# Fitting a minibinder to flavin reductase

The surface in question lies on flavin reductase from Enterobacter agglomerans. It takes in a loop bearing a proline and a phenylalanine, the end of a helix, and neighbouring strands and loops with hydrophobic and acidic side chains. A 73-residue minibinder covers it, mainly with its second helix and its second and third strands.

Target sequence: MLEKNAFRDAMSNLPTGVNIVTSVGPFGSAACTVSSFCSVTDVPPTILVCINRSSKSNQVIKDNGSLCVSILAENQSSIAVYCANHQSSVQERLASFDKEVMVTGSPAVLDSVCNLDCIVDNIVESGTHSVFFCKVISTRICESREALIYYRRNYHRIPGVFLPNM

Starting binder: MVKLSKEFEEILEKLDDDDEEDKKFKKRLERVVDWVEENKPKRQRFWALKNKGKKYLITVLVNEDRTIDIKEI

Computed backbone of the complex, before any changes:
Amino acid sequence: MLEKNAFRDAMSNLPTGVNIVTSVGPFGSAACTVSSFCSVTDVPPTILVCINRSSKSNQVIKDNGSLCVSILAENQSSIAVYCANHQSSVQERLASFDKEVMVTGSPAVLDSVCNLDCIVDNIVESGTHSVFFCKVISTRICESREALIYYRRNYHRIPGVFLPNM
Amino acid sequence: MVKLSKEFEEILEKLDDDDEEDKKFKKRLERVVDWVEENKPKRQRFWALKNKGKKYLITVLVNEDRTIDIKEI
Repeated sequence: MLEKNAFRDAMSNLPTGVNIVTSVGPFGSAACTVSSFCSVTDVPPTILVCINRSSKSNQVIKDNGSLCVSILAENQSSIAVYCANHQSSVQERLASFDKEVMVTGSPAVLDSVCNLDCIVDNIVESGTHSVFFCKVISTRICESREALIYYRRNYHRIPGVFLPNM
Repeated sequence: MVKLSKEFEEILEKLDDDDEEDKKFKKRLERVVDWVEENKPKRQRFWALKNKGKKYLITVLVNEDRTIDIKEI
């Protein structure tokens, strides 16, 4: 069986976006940093996020059944660091960034690249994490923003040089 | 004022107070009503709840009143 550190080292070579997952509803509030995010299918519009089962946000999201994914902009790495810090409370995390309430009521990080407002459709448990399959109800895009990248355990911006089409 | 849709009231009436899953679901629906009364949201809200393998979309519709609706999805 592959050692944990070997697996983590391999996965650090995958550049990812950096996302904040939030939920506010009758069963509590959630805010956490997530890089395990991808699209699943477009009919219906579906994404997935993976959230550690030990996180308090995990149970809140399960209980509310709704969430918002905010794809962070290149100047928002401090939000990512803060919302990943085990010492910060959910209330402190939610207070640390400007936000706008989406259609489901979940708070979206203001001025991020993109916000995806979702209803949780299905949940699969896998080891230490839950995979939340979510139907996207509404979106918001800020086209003037460039994405924050996480790669080899560092935050990066996308360089301003496009590769030529051949 | 909080109002419950016809569908919401019908589901509450069908829940069996002697069934453990239905009892938990009823408490969760009551929590939703309490939350709407306490927070008085000014815009629509959506949440998804489960009971006995079925999924329900809870919608809060905001007009002069706040109406809580439920639909199996």

All structures and binding changes here are computed, and none has been confirmed by measurement. Each design mutates the running best, initially the starting binder, and is compared with it.

## 1. Binder positions 28 and 49

Would tyrosine in place of Arg28, with asparagine in place of Leu49, disrupt binding?

Prediction: Yes, severely. Helical Arg28 lies against target Phe27 and holds target Asp63 by a salt bridge and a backbone hydrogen bond. Leu49, on the second strand, also touches Phe27. The variant has no reliable pose, and either mutation could be responsible.

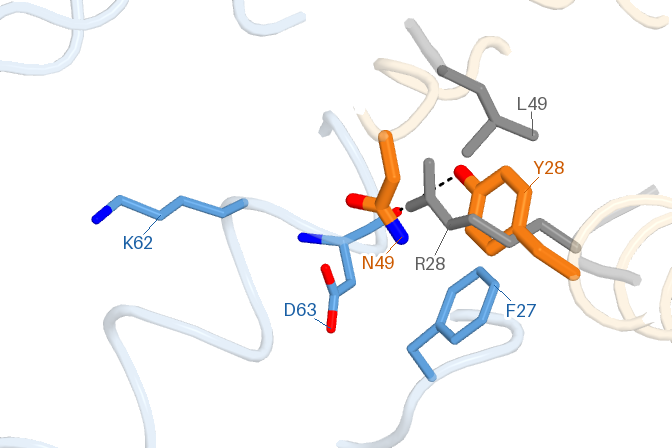
Tyrosine in place of Arg28 and asparagine in place of Leu49 near target Phe27 and Asp63, with old side chains gray, new ones orange and target residues blue. Throughout, dashed lines are the polar contacts of just the one model drawn; the text goes by what most predictions agree on, which may be fewer bonds.

## 2. Binder positions 28 and 45

Is phenylalanine in place of Arg28, with glutamate in place of Arg45, tolerated?

Prediction: No, much affinity is lost. No convincing complex forms. Phenylalanine cannot pair with target Asp63, while glutamate reverses the charge of a strand residue that rests on target Gly105. Their effects cannot be separated.

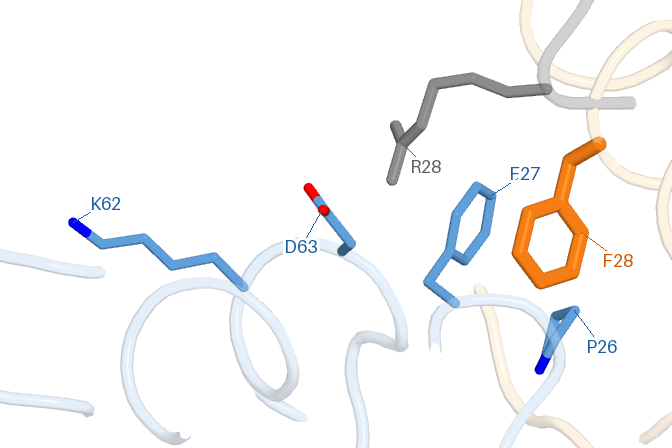
Phenylalanine in place of Arg28, near target Phe27 and Asp63.

## 3. Binder positions 28 and 48

How should methionine in place of Arg28, with tyrosine in place of Ala48, compare with the running best?

Prediction: Binding is likely much impaired. Ala48 sits against target Gly65, its backbone bonded to that of target Asn64. The new pose is uncertain, but tyrosine may crowd this close approach, and methionine lacks arginine's charge.

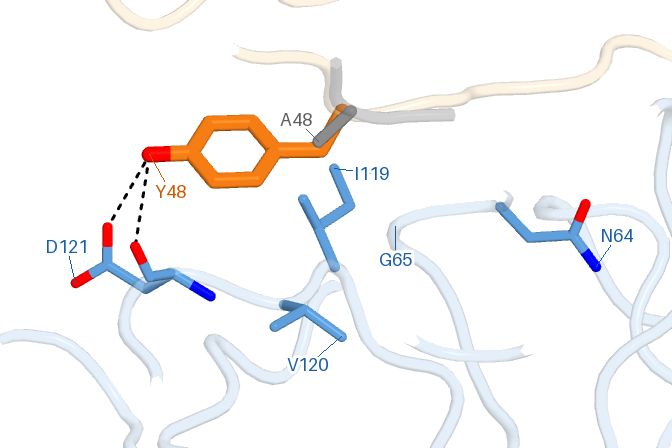
Tyrosine in place of Ala48, near target Asn64, Gly65 and Ile119.

## 4. Binder positions 35 and 47

May I ask whether tyrosines in place of Trp35 and Trp47 are bad news for binding?

Prediction: Neither good nor bad. On the helix, Tyr35 still covers target Gly25 and Pro26 but loses the hydrogen bond to the Gly25 backbone. On the strand, Tyr47 keeps target Pro26 and releases Gly25 and Asn64. Smaller rings apparently suffice, though the running best stays unchanged.

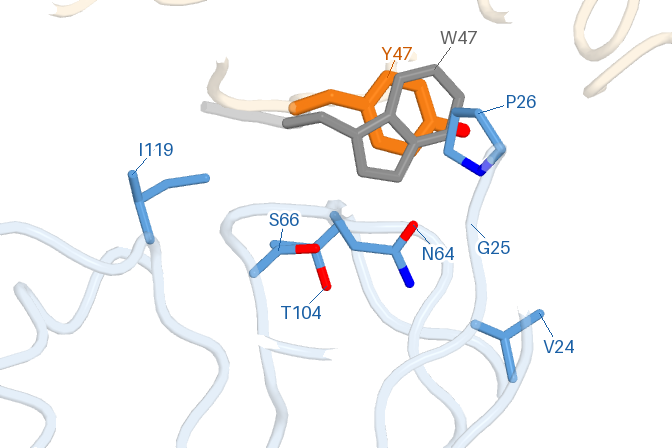
Tyrosine in place of Trp47, near target Gly25, Pro26 and Asn64.

## 5. Binder positions 47 and 55

Would proline in place of Trp47, with leucine in place of Lys55, disrupt binding?

Prediction: Yes, badly. The binder finds no dependable placement. Proline removes the ring lying on target Gly25, Pro26 and Asn64, and may distort the strand. Leucine cannot reproduce the salt bridge and hydrogen bond from third-strand Lys55 to target Asp121.

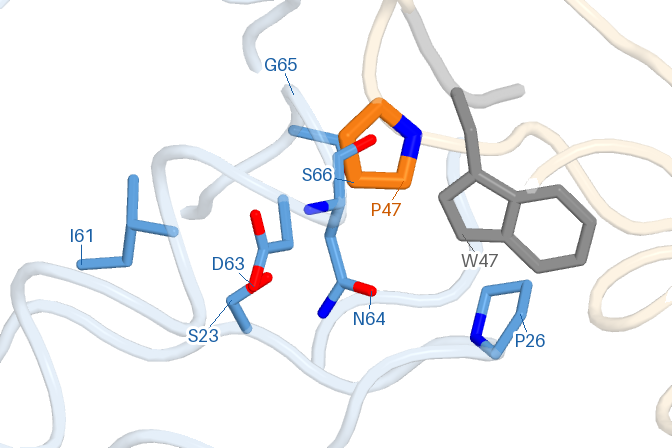
Proline in place of Trp47, laid onto the earlier design's pose near target Pro26, Asn64 and Ser66.

## 6. Binder position 25

Is leucine in place of Phe25 tolerated without loss of affinity?

Prediction: No, affinity falls. Neither side chain makes lasting contact with the target, so contacts do not explain this. Phe25 may support the binder's second helix from within.

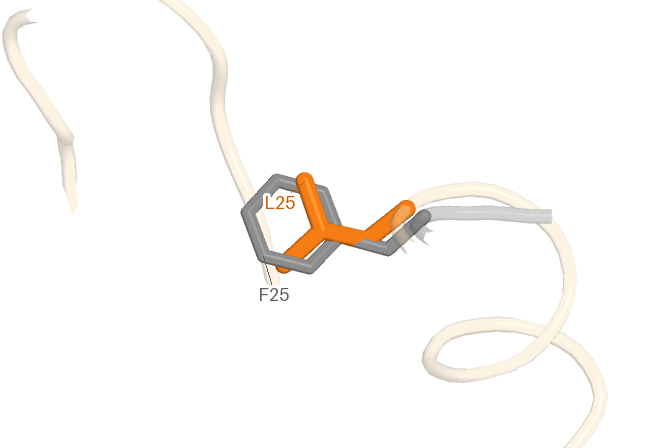
Leucine in place of the binder's Phe25, with no target residue close enough to be drawn.

## 7. Binder positions 46 and 47

What should we expect from threonine in place of Phe46, with leucine in place of Trp47?

Prediction: Binding is likely impaired. Thr46 trades packing on target Val103, Thr104 and Ile119 for a backbone hydrogen bond to Val103. Leu47 reaches only target Pro26, and the binder's Ala48 loses target Asn64 and Gly65. The strand seems less well seated overall.

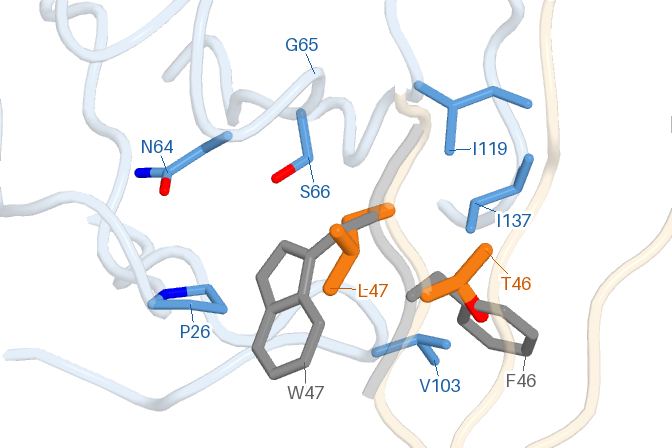
Threonine in place of Phe46 and leucine in place of Trp47, near target Pro26, Val103 and Ile119.

## 8. Binder positions 45 and 46

Is serine in place of Arg45, with alanine in place of Phe46, bad news for binding?

Prediction: No, it is good news. Ser45 only grazes the target around Gly105. Ala46 gives up target Val103 and Ile119 but still touches Thr104, and its backbone now hydrogen-bonds to target Ser66 and the Thr104 backbone. The binder's Trp47 also gains a bond to the backbone of target Val24. Shedding bulk may let the strand settle better. Both mutations enter the running best.

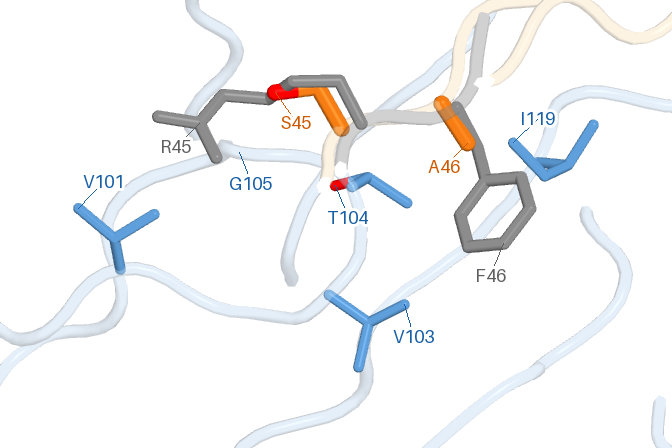
Serine in place of Arg45 and alanine in place of Phe46, near target Val103, Thr104 and Gly105.

## 9. Binder positions 28 and 57

Would asparagine in place of Arg28, with tyrosine in place of Leu57, disrupt binding?

Prediction: Yes, binding weakens. Asn28 keeps target Phe27 but loses both links to Asp63, and the binder's Val32 slips off Phe27. On the third strand, Tyr57 touches target Ile119 as leucine does. The visible losses lie along the helix, although neither mutation is isolated.

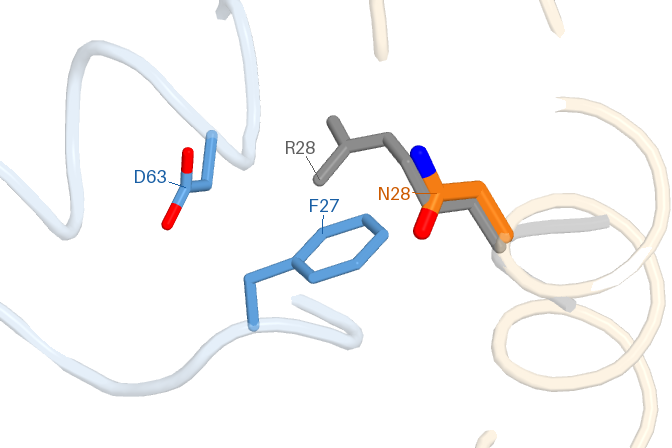
Asparagine in place of Arg28, near target Phe27 and Asp63.

## 10. Binder position 49

Is asparagine in place of Leu49 tolerated on its own?

Prediction: No, affinity drops sharply. No trustworthy pose remains. A polar amide probably suits the ring of target Phe27 poorly, or unsettles the binder's own packing. This mutation could be enough to explain design 1.

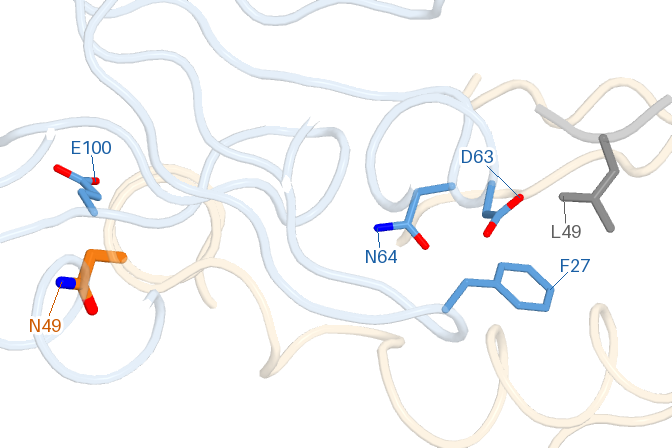
Asparagine in place of Leu49, laid onto the earlier design's pose near target Phe27 and Asn64.

## 11. Binder positions 31 and 47

How should alanine in place of Arg31, with proline in place of Trp47, compare with the running best?

Prediction: Binding is likely far weaker. Helical Arg31 lies across target Pro26 and Phe27 and hydrogen-bonds to the Pro26 backbone, a reach alanine lacks. Proline again removes tryptophan's ring. The complex is ill defined, as in design 5, which casts suspicion on proline without isolating it.

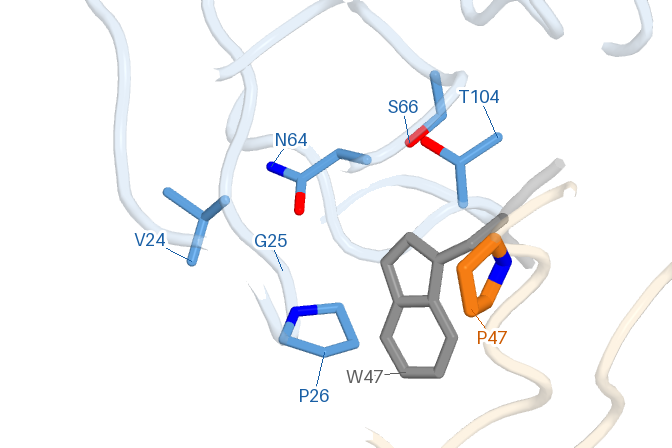
Proline in place of Trp47, near target Val24, Pro26 and Asn64.

## 12. Binder positions 28 and 46

Would you call phenylalanine in place of Arg28, with arginine in place of Ala46, bad news for binding?

Prediction: Yes, very bad news. The binder has no settled position. Phenylalanine forfeits the pairing with target Asp63, and arginine puts a long, charged side chain where alanine nestles against target Thr104, near hydrophobic Ile119. Either could be costly.

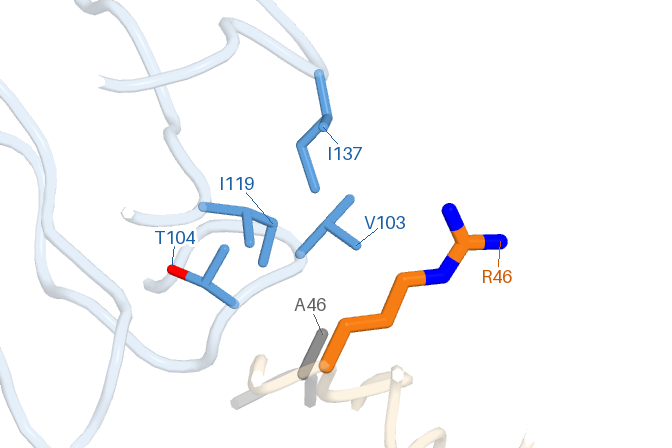
Arginine in place of Ala46, near target Val103, Thr104 and Ile119.

## 13. Binder position 47

Would histidine in place of Trp47 disrupt binding?

Prediction: No, it enhances binding. His47 stays on target Pro26, gives up Val24 and Gly25, and hydrogen-bonds to target Ser66 and the Asn64 backbone. The binder's Ala48 shifts its backbone bond from target Asn64 to Gly65, while Leu49 leaves target Phe27. A compact ring with polar nitrogens seems to suit this partly polar spot. His47 joins the running best.

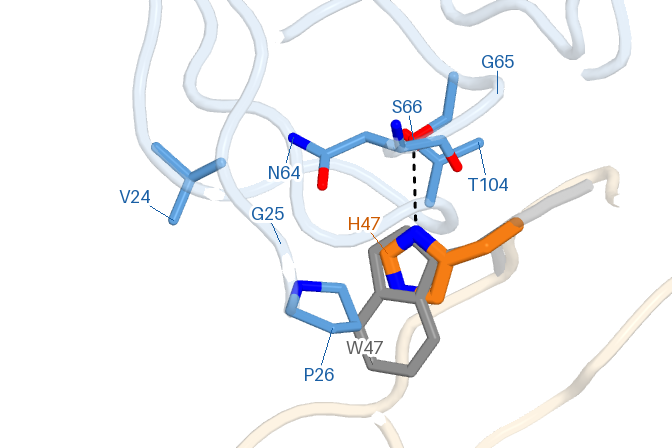
Histidine in place of Trp47, near target Pro26, Asn64 and Ser66.

## 14. Binder position 28

Is leucine in place of Arg28 tolerated without loss of affinity?

Prediction: No, affinity is lost. By now Arg28 shows no salt bridge but still hydrogen-bonds to the backbone of target Asp63. Leucine preserves only the packing on target Phe27, suggesting that arginine's polar tip matters even without the charge pair.

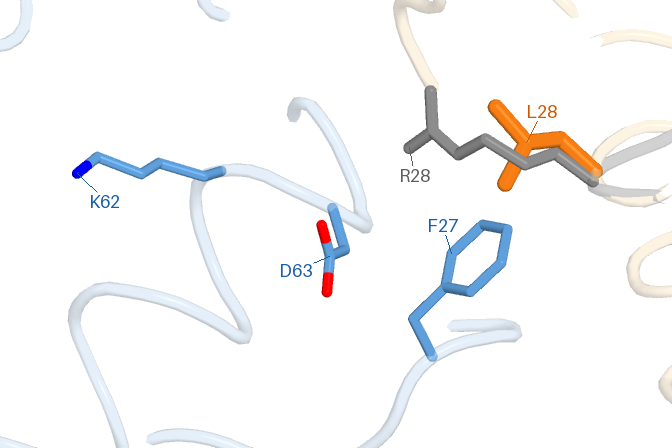
Leucine in place of Arg28, near target Phe27 and Asp63.

## 15. Binder position 32

What should we expect from threonine in place of Val32?

Prediction: Binding is likely impaired. Both helical residues touch target Pro26, so the contacts offer no explanation. Exchanging a methyl for a hydroxyl may be unfavorable against the nonpolar proline ring.

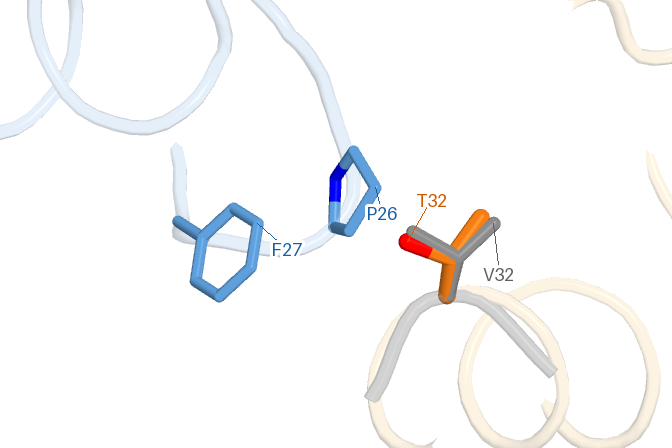
Threonine in place of Val32, near target Pro26 and Phe27.

## 16. Binder positions 28 and 32

May I ask whether asparagine in place of Arg28, with tyrosine in place of Val32, is bad news for binding?

Prediction: Yes, and the loss is large. Asn28 keeps target Phe27 but drops Asp63, while Tyr32 still touches target Pro26. The binder's His47 and Ala48 lose their bonds to target Asn64 and Gly65, and Gln44 leaves target Val103. New bonds to the target backbone at Val24, Val101 and Val103 do not compensate. Tyrosine's bulk may be displacing the binder.

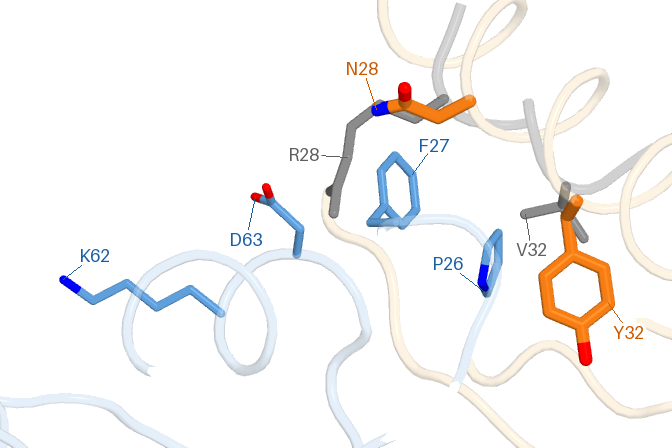
Asparagine in place of Arg28 and tyrosine in place of Val32, near target Pro26, Phe27 and Asp63.

## 17. Binder positions 43 and 46

Would histidine in place of Arg43, with leucine in place of Ala46, disrupt binding?

Prediction: No, binding improves. In the loop, His43 rests on target Val101 as arginine does, though the binder's Gln44 loses target Val103. Leu46 keeps the backbone bonds to target Ser66 and Thr104 and adds packing on Thr104 and Ile119. Leucine plausibly fills this hydrophobic space without disturbing the strand, but histidine may also contribute. Both are carried forward.

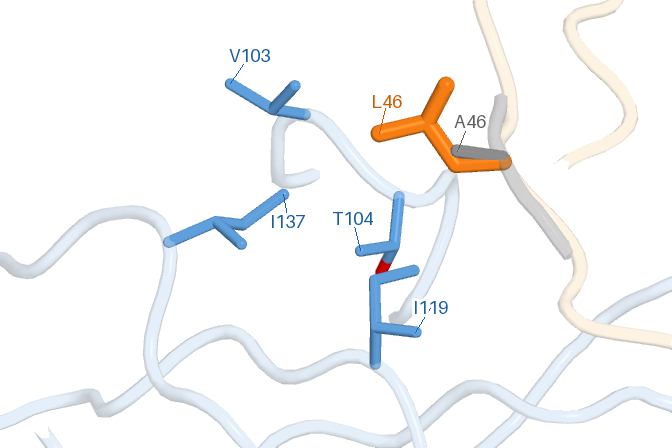
Leucine in place of Ala46, near target Thr104 and Ile119.

## 18. Binder positions 44 and 47

Is glutamate in place of Gln44, with phenylalanine in place of His47, tolerated?

Prediction: No, affinity declines. Loop residue 44 merely brushes the target either way. Phe47 covers target Gly25, Pro26 and Asn64 but cannot make histidine's hydrogen bond, and the binder's Leu46 loses target Ile119. Renewed contacts from the binder's Arg31, Ala48 and Leu49 do not make up the difference. The added charge could also play a part.

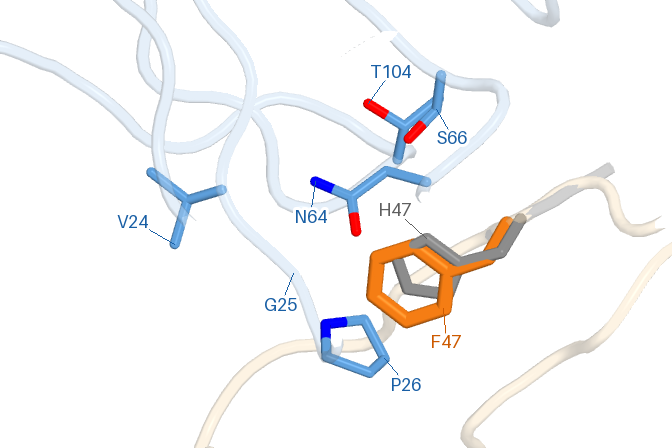
Phenylalanine in place of His47, near target Gly25, Pro26 and Asn64.

## What this target wants

Design 17 is the overall best, carrying His43, Ser45, Leu46 and His47. It has a confidently modelled interface and is predicted to bind far better than the starting binder.

Final binder: MVKLSKEFEEILEKLDDDDEEDKKFKKRLERVVDWVEENKPKHQSLHALKNKGKKYLITVLVNEDRTIDIKEI

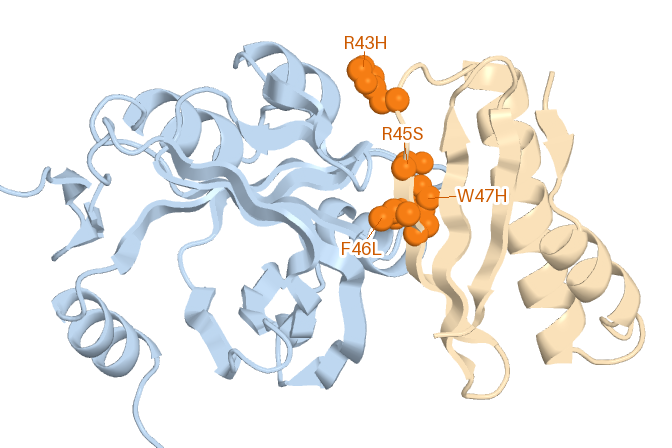
The final complex, with the target pale blue, the binder pale orange and side chains that differ from the start as orange spheres.

Along the binder's helix, the predictions favor Arg28, which spans target Phe27 and the Asp63 backbone, and a small nonpolar Val32 against target Pro26. Arg31 and an aromatic residue at 35 complete the cover over this loop.

On the second strand, they favor backbone bonds from position 46 to target Ser66 and Thr104, ideally with leucine reaching target Ile119, followed by a polar ring, His47, between target Pro26 and Asn64. Small residues at 45 and 48 accompany this fit. The binder's His43, Lys55 and Leu57 meet target Val101, Asp121 and Ile119 respectively, though none is tested alone.

The predictions argue against replacing Arg28 and against polar residues at 32 or 49. Proline at 47, tyrosine at 48 and arginine at 46 are suspect, on evidence from paired mutations only. They also favor keeping the binder's Phe25 and Leu49, even though neither makes steady contact with the target in the final model.